# An antibody Fv against a tryptophan-bearing loop of a thioredoxin domain

A tryptophan on a surface loop is the most distinctive residue of the site studied here, on a bacterial thioredoxin domain-containing protein. The binder is an antibody Fv. Every structure and every conclusion about binding below comes from computational prediction, not measurement.

Target sequence: MIPDYTESNFAGIEHGNGVAVIRFHAPWCEPCRRSEHLFDEAVTLFPAAVRAGKVNVMQAPVLAAKYAVWGLPVVLIFKDGREFARISGPQTASVFGEAVHDALL

Starting Fv: VH: EVQLQQSGTVLARPGTSVKMSCKASGYTFSLYYMHWVKQRPGQGLEWIGSIFPLEGFINYKQKFKGKAKLTAVTSASTAYMEVNSLTNEDSAVYYCTRMKLFSGFDYWGQGTLVTVSA VL: DIQMTQTTSSLSASLGDRVTIGCRASQDITDNLNWYQQKPDGAVRLLIYYATNLHSGVPSRFSGSGSGTHFSLTISNLEQEDIGTYFCHQMFSIPPTFGSGTKLEIK

Backbone model:
């Protein structure tokens, strides 16, 4: 199960080491709903050390503001607590996999 | 009723700076992004940057980094933009505009005309 | 940067006409597309957000359609107050970018 993050529990991502892959979405976002399974599938293929999570922007508006999440869906890849890359819109598992590979190098 | 009142027309010399203001009313100022948009005469709209007053998160379009400086004073419900090292290319109308997250720029100020001439 | 293209720079129509203004994005932006009206005096207002949603207080004769890379703004039953320049706008990717605008005149 992929954990949900808000402002209250996101510190582990921002102060952690290694790679974290965080999907920003909203309930009303049709592209988000159609593409959620693609992200979920990609997460099953990540190395065990890679953390994954989701942020519902309606539950975490300040977190969305902090990372300038103005369009949805978007996946942010963190490396050692800092934004390394972002992937906008629905994407396939191979796109996420390549981005994770790059972050691990 | 949401209103954004911008400061008046500025006539400036090349090489100087201008600081313009955008006073907000009718909503909780600190909880919404304020964006700034440039429009040269007869031209389209160009995004400059944004500030989220509650936390002070600031974003700039790359070409405006070091050229524009965004600030906000929450107690005055006022956002500011300073543009330095003015040239003729900086002659434009500058708009402030509020962003309700995921609803575009829903309210706009009336614009501040800046004219740079020797 | 995502380029927003409005091929028609100006458009002339009669009162009561149905007018359609197009916008194309240089890459798939899903439905993350907004429309604005700029009046001749410079005043700007939001018309449509997320391609199809009418902003509060905007007359129902305005409508938006499209997704991906092709979008349209339609004004049915054109009125004198609809004179102005119409801009499309994406916030899907940073930096946000605008189309060059389509100026609408009433003949």
């Amino acid at each position: 199960m992929i954990p949900d993050y808000t402002e209250s529990n996101f510190a582990g991502i921002e102060h952690g080491n290694g790679v974290a892959v965080i999907r920003f979405h909203a309930p009303w976002c049709e592209p988000c709903r159609r593409s959620e399974h693609l992200f979920d599938e990609a997460v099953t293929l990540f190395p065990a050390a890679v953390r994954a999570g989701k942020v519902n922007v309606m539950q975490a508006p300040v977190l969305a503001a902090k990372y300038a999440v103005w369009g949805l869906p978007v996946v942010l890849i963190f490396k050692d607590g800092r934004e390394f890359a972002r992937i906008s819109g629905p994407q396939t598992a191979s796109v996420f996999g390549e981005a994770v590979h790059d972050a691990l190098l | 009723e949401v209103q954004l009142q911008q400061s008046g027309t500025v006539l400036a010399r090349p090489g100087t700076s201008v600081k313009m203001s955008c006073k907000a009313s009718g909503y909780t100022f600190s909880l919404y992004y304020m964006h700034w948009v440039k429009q040269r005469p007869g031209q389209g709209l160009e995004w400059i940057g944004s500030i989220f007053p509650l936390e002070g998160f600031i974003n700039y379009k790359q070409k405006f980094k070091g050229k524009a400086k965004l600030t906000a004073v929450t107690s005055a419900s006022t956002a500011y933009m300073e543009v330095n090292s003015l040239t003729n290319e900086d002659s434009a109308v500058y708009y402030c505009t509020r962003m309700k997250l995921f609803s575009g720029f829903d309210y706009w100020g009336q614009g501040t005309l800046v004219t740079v001439s020797a | 940067d995502i380029q927003m293209t409005q091929t028609t720079s100006s458009l002339s129509a009669s009162l009561g006409d149905r007018v359609t203004i197009g916008c194309r994005a240089s890459q798939d932006i899903t439905d993350n597309l907004n429309w604005y009206q700029q009046k001749p005096d410079g005043a700007v207002r939001l018309l449509i957000y997320y391609a199809t949603n009418l902003h509060s207080g905007v007359p129902s004769r305005f409508s938006g359609s499209g997704s991906g890379t092709h979008f349209s703004l339609t004004i049915s039953n054109l009125e004198q107050e609809d004179i102005g320049t119409y801009f499309c706008h994406q916030m899907f990717s940073i930096p946000p970018t605008f189309g060059s605008g389509t100026k609408l005149e009433i003949k």

Residues are numbered sequentially along each chain, not by an antibody scheme. Binder residues carry the prefix VH or VL, and unprefixed residues belong to the target.

In the starting model, the tryptophan, W70, lies between the variable domains, surrounded by VH Y33, H35, W47, S50, N59, M99 and F102 and by VL M91, I94 and P96. To one side, CDR-H2 covers the helical residues A65 and K66. To the other, VL reaches P31, the backbone of G71 and L72, and the strand residue S88. Each candidate is made from the current lead, initially this Fv, and compared with it.

## CDR-H3 and the W70 loop

The substitution VH F102M leaves predicted binding essentially unchanged. The phenylalanine lies against W28, V57, V69, W70 and L72. Methionine keeps W28 and L72, trades the other packing for C29, P31 and G71, and forms a backbone hydrogen bond with W70. A flexible side chain apparently finds an equivalent fit in this hydrophobic patch, and the lead stays as it is.

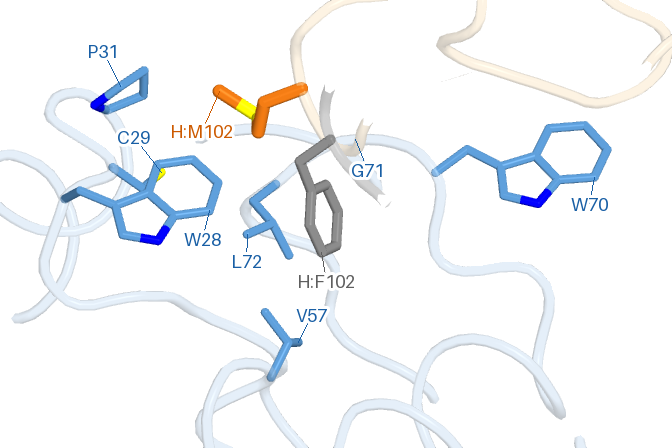
VH F102M among W28, C29, P31, W70 and L72, with the old side chain in gray, the new one in orange and target residues in blue. Throughout, dashed lines are the polar contacts of just the one model drawn; the text counts only contacts that most of the models share.

With VH M99I, in the same loop, predicted binding is reduced. Methionine touches W70, whereas isoleucine makes no steady target contact. The shorter, β-branched side chain probably cannot reach the indole, so hydrophobicity alone seems insufficient here.

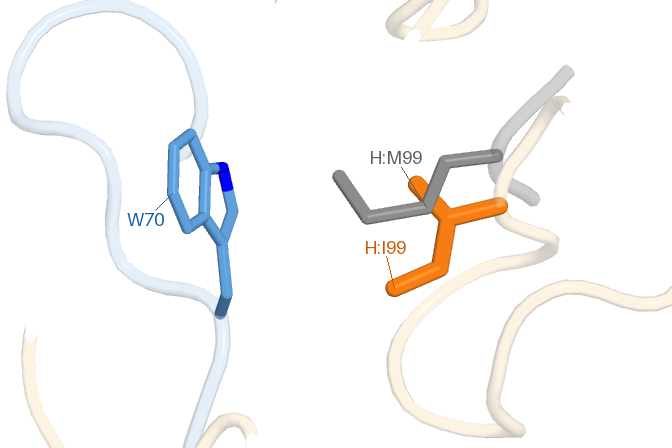
VH M99I beside W70.

## CDR-H2 and the neighbouring loops

VH F52L is predicted to diminish binding. The CDR-H2 phenylalanine rests on A65, which leucine only grazes. An alanine offers little protruding surface, and a broad ring may cover it better than a branched aliphatic group.

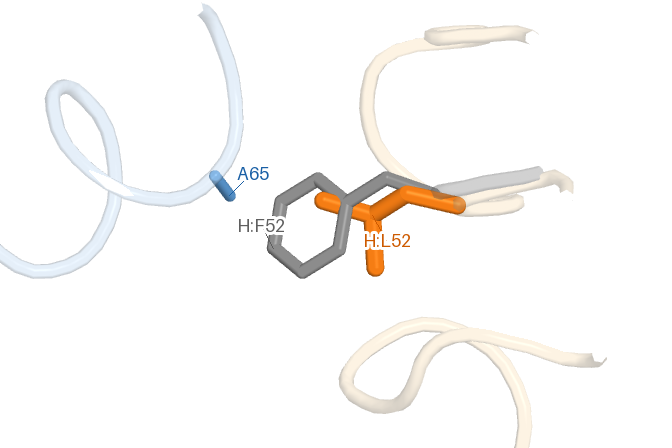
VH F52L beside A65.

Combining VH N59D, VH L101I and VL T30N is predicted to destabilize the complex severely. In the lead, VH N59 contacts W70, VH L101 skims P61, A64, V69 and W70, and VL T30 meets P31 and P90. The candidate cannot be placed reliably on the target. A new charge beside the indole could be costly, but no single substitution can be blamed.

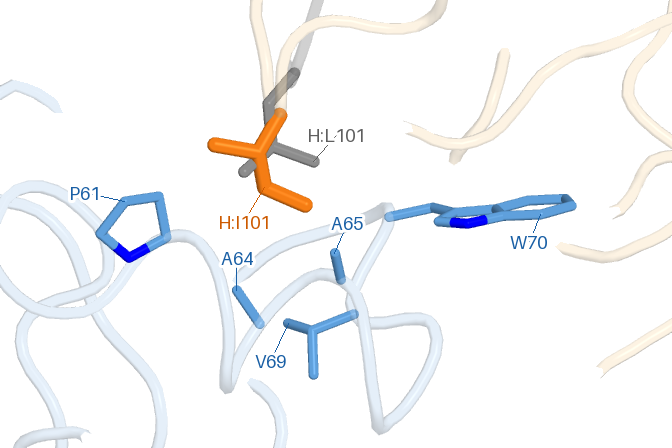
VH L101I with P61, A64, A65, V69 and W70.

Predicted binding is reduced by VH F57L. This CDR-H2 ring spans A65 and K66, while leucine retains only K66. VH E55 gains contact with K66, but VH N59 loses W70. The smaller side chain seems to cover too little of the helix.

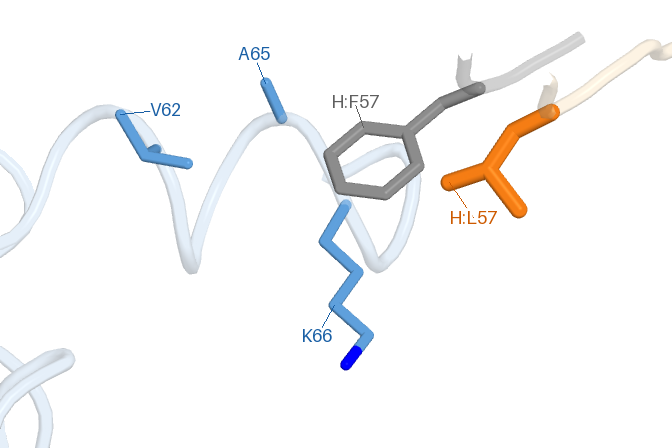
VH F57L with V62, A65 and K66.

Back in CDR-H3, VH F102Q makes no appreciable difference to predicted binding and is not adopted. Glutamine keeps the packing on W28 and L72, gives up the rest, and hydrogen-bonds to the V69 backbone. As with methionine, a polar interaction may offset the loss of the ring.

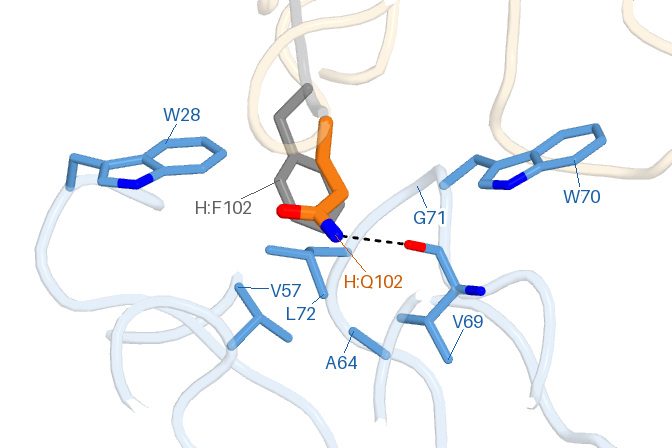
VH F102Q with W28, V57, V69, W70 and L72.

VH F52Y is predicted to boost binding, and this candidate becomes the current lead. Tyrosine sits on A65 as phenylalanine does, with no hydrogen bond to the target from its hydroxyl. The differences lie elsewhere: VH E55 meets V62, VL N32 moves its hydrogen bond from the backbone of L72 to that of W70, and VL T30 and D31 lose P90 and P31, respectively. The result fits a preference for a ring here, although the local contact does not explain the gain.

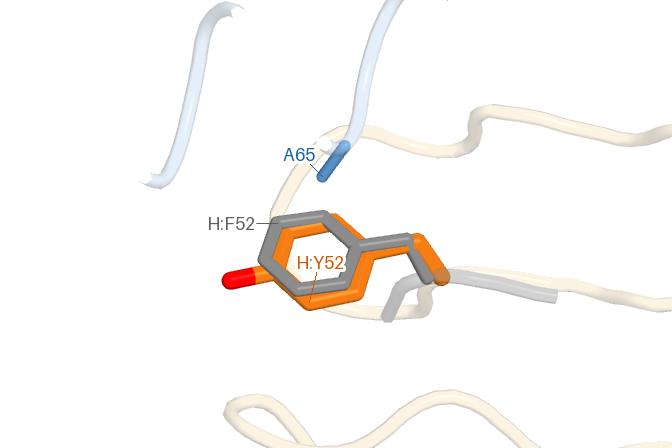
VH F52Y beside A65.

## The flanks near S88 and A65

In CDR-L3, VL S93D reduces predicted binding. Serine and aspartate both make only marginal contact with S88, and the bond from VL N32 to the W70 backbone disappears. The carboxylate may pay a desolvation cost without finding a partner, though the contacts leave the cause uncertain.

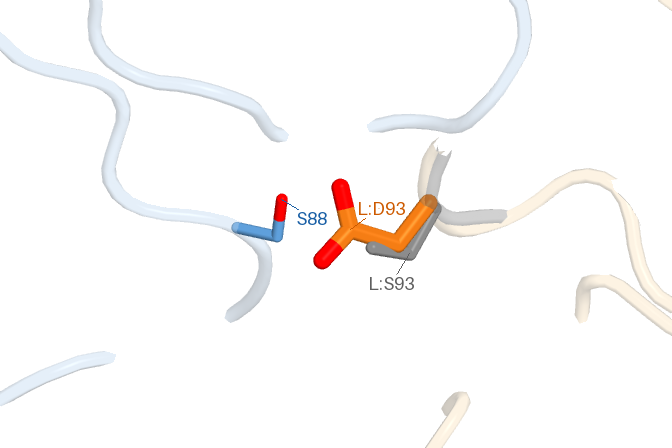
VL S93D near S88.

For VH Y33T, in CDR-H1, predicted binding is about the same, so the lead keeps its tyrosine. That residue packs against A65 and W70 and hydrogen-bonds to the A65 backbone. Threonine scarcely reaches A65, while VL I94 picks up A68. Whether this compensates is unclear, but a well-connected residue is not necessarily indispensable.

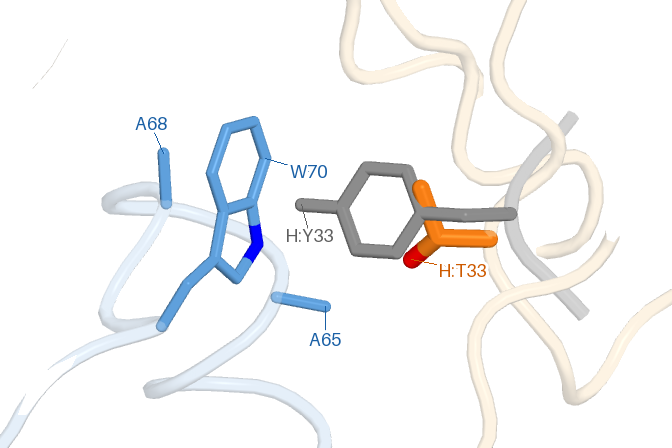
VH Y33T with A65, A68 and W70.

The CDR-H3 substitution VH L101F is predicted to diminish binding sharply. Leucine lightly brushes P61, A64, A65, V69 and W70, whereas phenylalanine presses against V57, M58 and P61. VL T30 regains P90, and the VL N32 hydrogen bond returns from W70 to L72. The larger ring may wedge the Fv into a less favorable position despite its firmer packing.

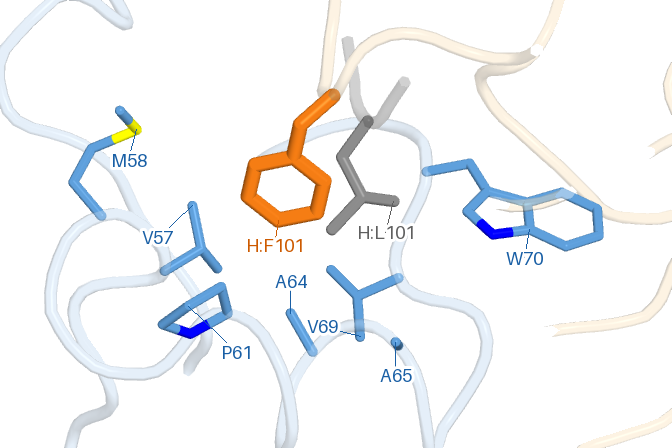
VH L101F with V57, M58, P61, V69 and W70.

## The cleft around W70 and its borders

Together, VH H35W, VH Y52L and VL M91F greatly reduce predicted binding. In the lead, VH H35 and VL M91 line the W70 cleft, the latter also forming a backbone hydrogen bond with G71, and VH Y52 covers A65. No dependable binding mode emerges for the candidate. Larger rings could crowd the cleft, and leucine at VH 52 has already been unfavorable, but their shares cannot be separated.

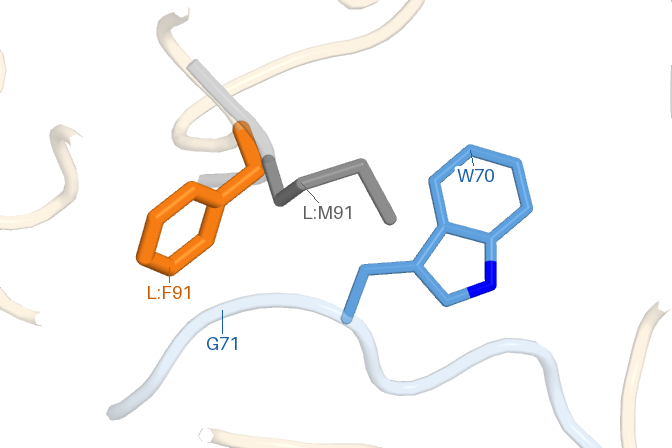
VL M91F with W70 and G71.

On its own, VL I94D is predicted to destabilize the complex markedly. This CDR-L3 isoleucine supplies a nonpolar wall for W70, and with aspartate the model no longer settles on a credible arrangement. Replacing that wall with a charge that needs water is a plausible cause.

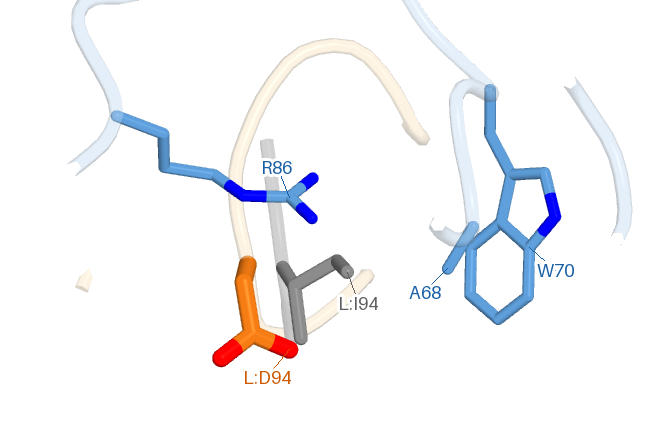
VL I94D laid onto the earlier design's pose, with A68, W70 and R86.

Enlarging the CDR-H2 ring through VH F57W reduces predicted binding. In the current lead, phenylalanine touches V62, A65 and K66. Tryptophan keeps A65 and K66 but loses V62, as does VH E55. Considered alongside leucine, this suggests that phenylalanine best matches the shape of the helix surface.

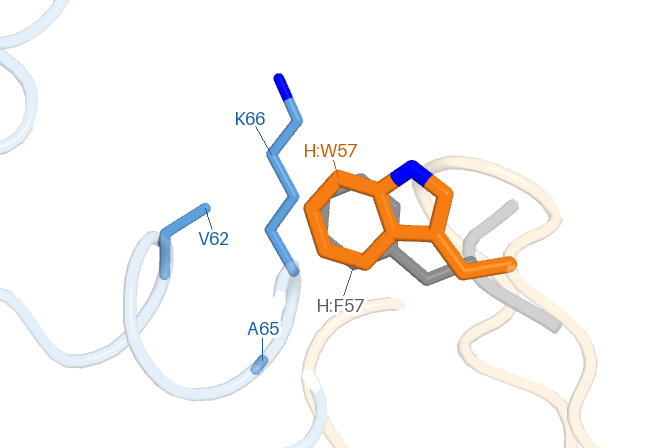
VH F57W with V62, A65 and K66.

Predicted binding falls steeply with VL P96L in CDR-L3. Leucine touches W70 just as proline does, but VL M91 loses the indole and VH E55 loses V62. VL N32 exchanges its bond to W70 for one to L72 and meets G71, while VL T30 also bonds to the L72 backbone. The compact, rigid proline probably shapes the cleft in a way these new contacts cannot replace.

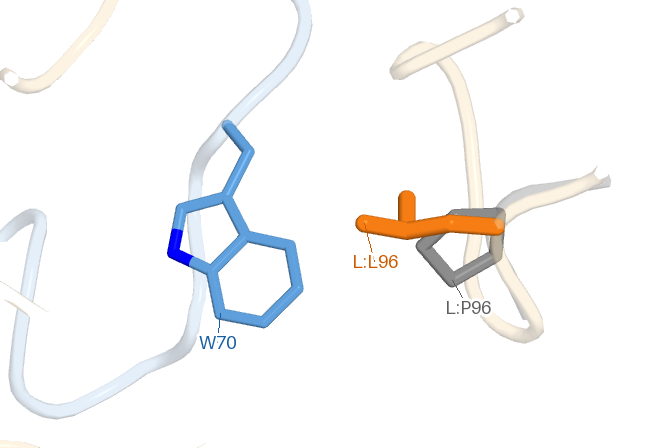
VL P96L beside W70.

VL N32M, in CDR-L1, is predicted to diminish binding greatly. Asparagine hydrogen-bonds to the W70 backbone, while methionine simply lies against G71 and L72. Exposed peptide groups need polar partners, and a longer nonpolar side chain may cover them without satisfying them.

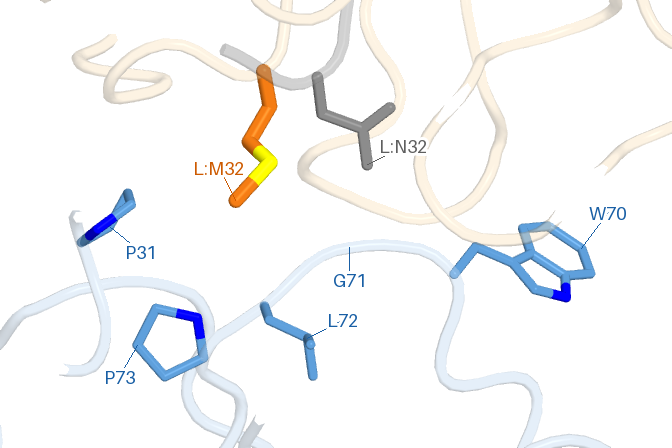
VL N32M with P31, W70, G71, L72 and P73.

## The rim of the interface

Reversing a CDR-H2 charge with VH E55K improves predicted binding, and the substitution enters the lead. Both side chains contact V62. VL T30 regains P90, and VL N32 loses its bond to W70, so that particular bond appears dispensable. Lysine's longer aliphatic stem may suit the valine, but no salt bridge appears and the contacts do not settle the reason.

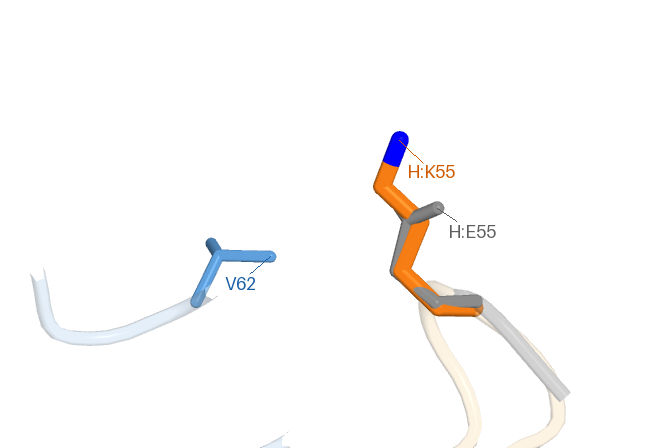
VH E55K beside V62.

Predicted binding is effectively unchanged by VL N53S, which is not adopted here. Neither side chain at this CDR-L2 position engages the target consistently, which fits the neutral result.

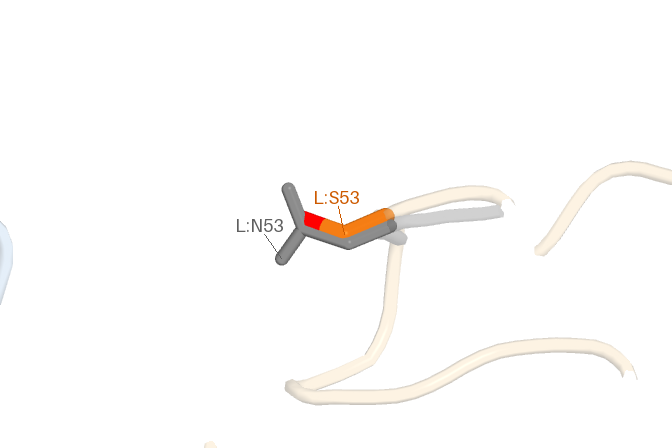
VL N53S, with no target residue close enough to be drawn.

The combination of VH S30A, VL N53S and VL F92D is predicted to stabilize the complex, and all three pass into the lead. VH 30 and VL 53 have no steady target contact before or after. In CDR-L3, VL 92 exchanges aromatic packing on S88 and G89 for a hydrogen bond to S88. VL N32 now meets G71, and VL Y50 gains P31 and a hydrogen bond to the L72 backbone. A polar partner for S88 is a reasonable explanation, and VL N53S alone is neutral, but no candidate isolates the aspartate from VH S30A.

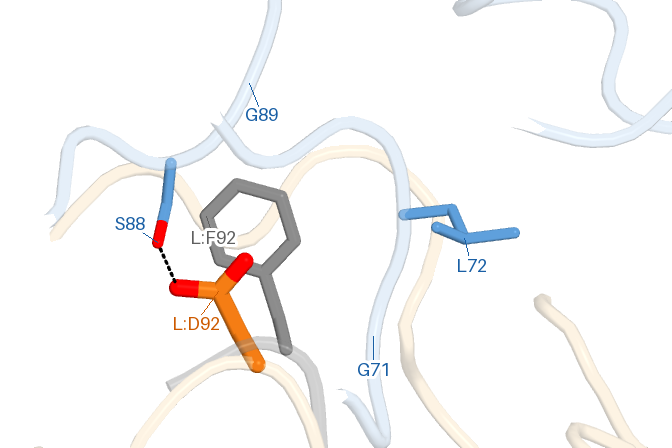
VL F92D with G71, L72, S88 and G89.

## What the site favors

The best design overall carries VH S30A, F52Y and E55K with VL N53S and F92D. Its interface is modelled with confidence, and its predicted binding is greatly improved over that of the starting Fv.

Final Fv: VH: EVQLQQSGTVLARPGTSVKMSCKASGYTFALYYMHWVKQRPGQGLEWIGSIYPLKGFINYKQKFKGKAKLTAVTSASTAYMEVNSLTNEDSAVYYCTRMKLFSGFDYWGQGTLVTVSA VL: DIQMTQTTSSLSASLGDRVTIGCRASQDITDNLNWYQQKPDGAVRLLIYYATSLHSGVPSRFSGSGSGTHFSLTISNLEQEDIGTYFCHQMDSIPPTFGSGTKLEIK

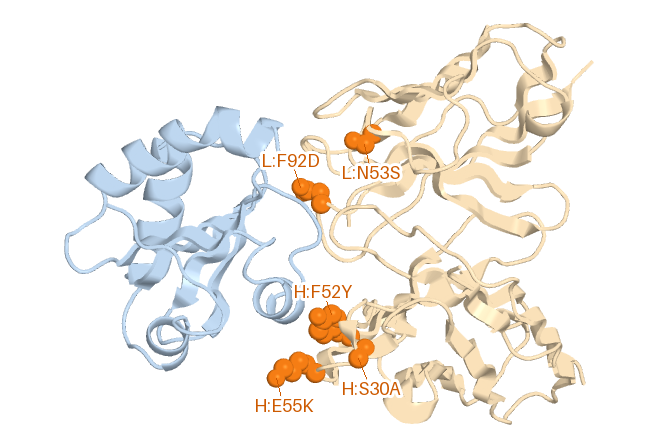
The whole final complex, with the target in pale blue, the binder in pale orange and side chains that differ from the start as orange spheres.

The predictions favor a close-fitting, largely nonpolar cleft for W70, with a long methionine at VH 99, a hydrophobic isoleucine at VL 94 and proline at VL 96. On the neighbouring helix, they favor tyrosine at VH 52 over A65, phenylalanine at VH 57 across V62, A65 and K66, and lysine rather than glutamate at VH 55. The backbone from W70 to L72 appears to suit polar partners such as VL N32 and Y50. Aspartate at VL 92 can bond to S88, although its benefit is seen only in combination. VH 33 and VH 102 tolerate the alternatives tried, despite their extensive contacts.

The predictions argue against charge at VL 93 or 94, extra bulk at VH 101 or VL 96, and a nonpolar replacement for VL N32. They also disfavor shortening VH M99, placing leucine at VH 52 or 57, and enlarging VH 57 to tryptophan. Overall, they favor preserving the cleft around W70 and refining the residues at its rim.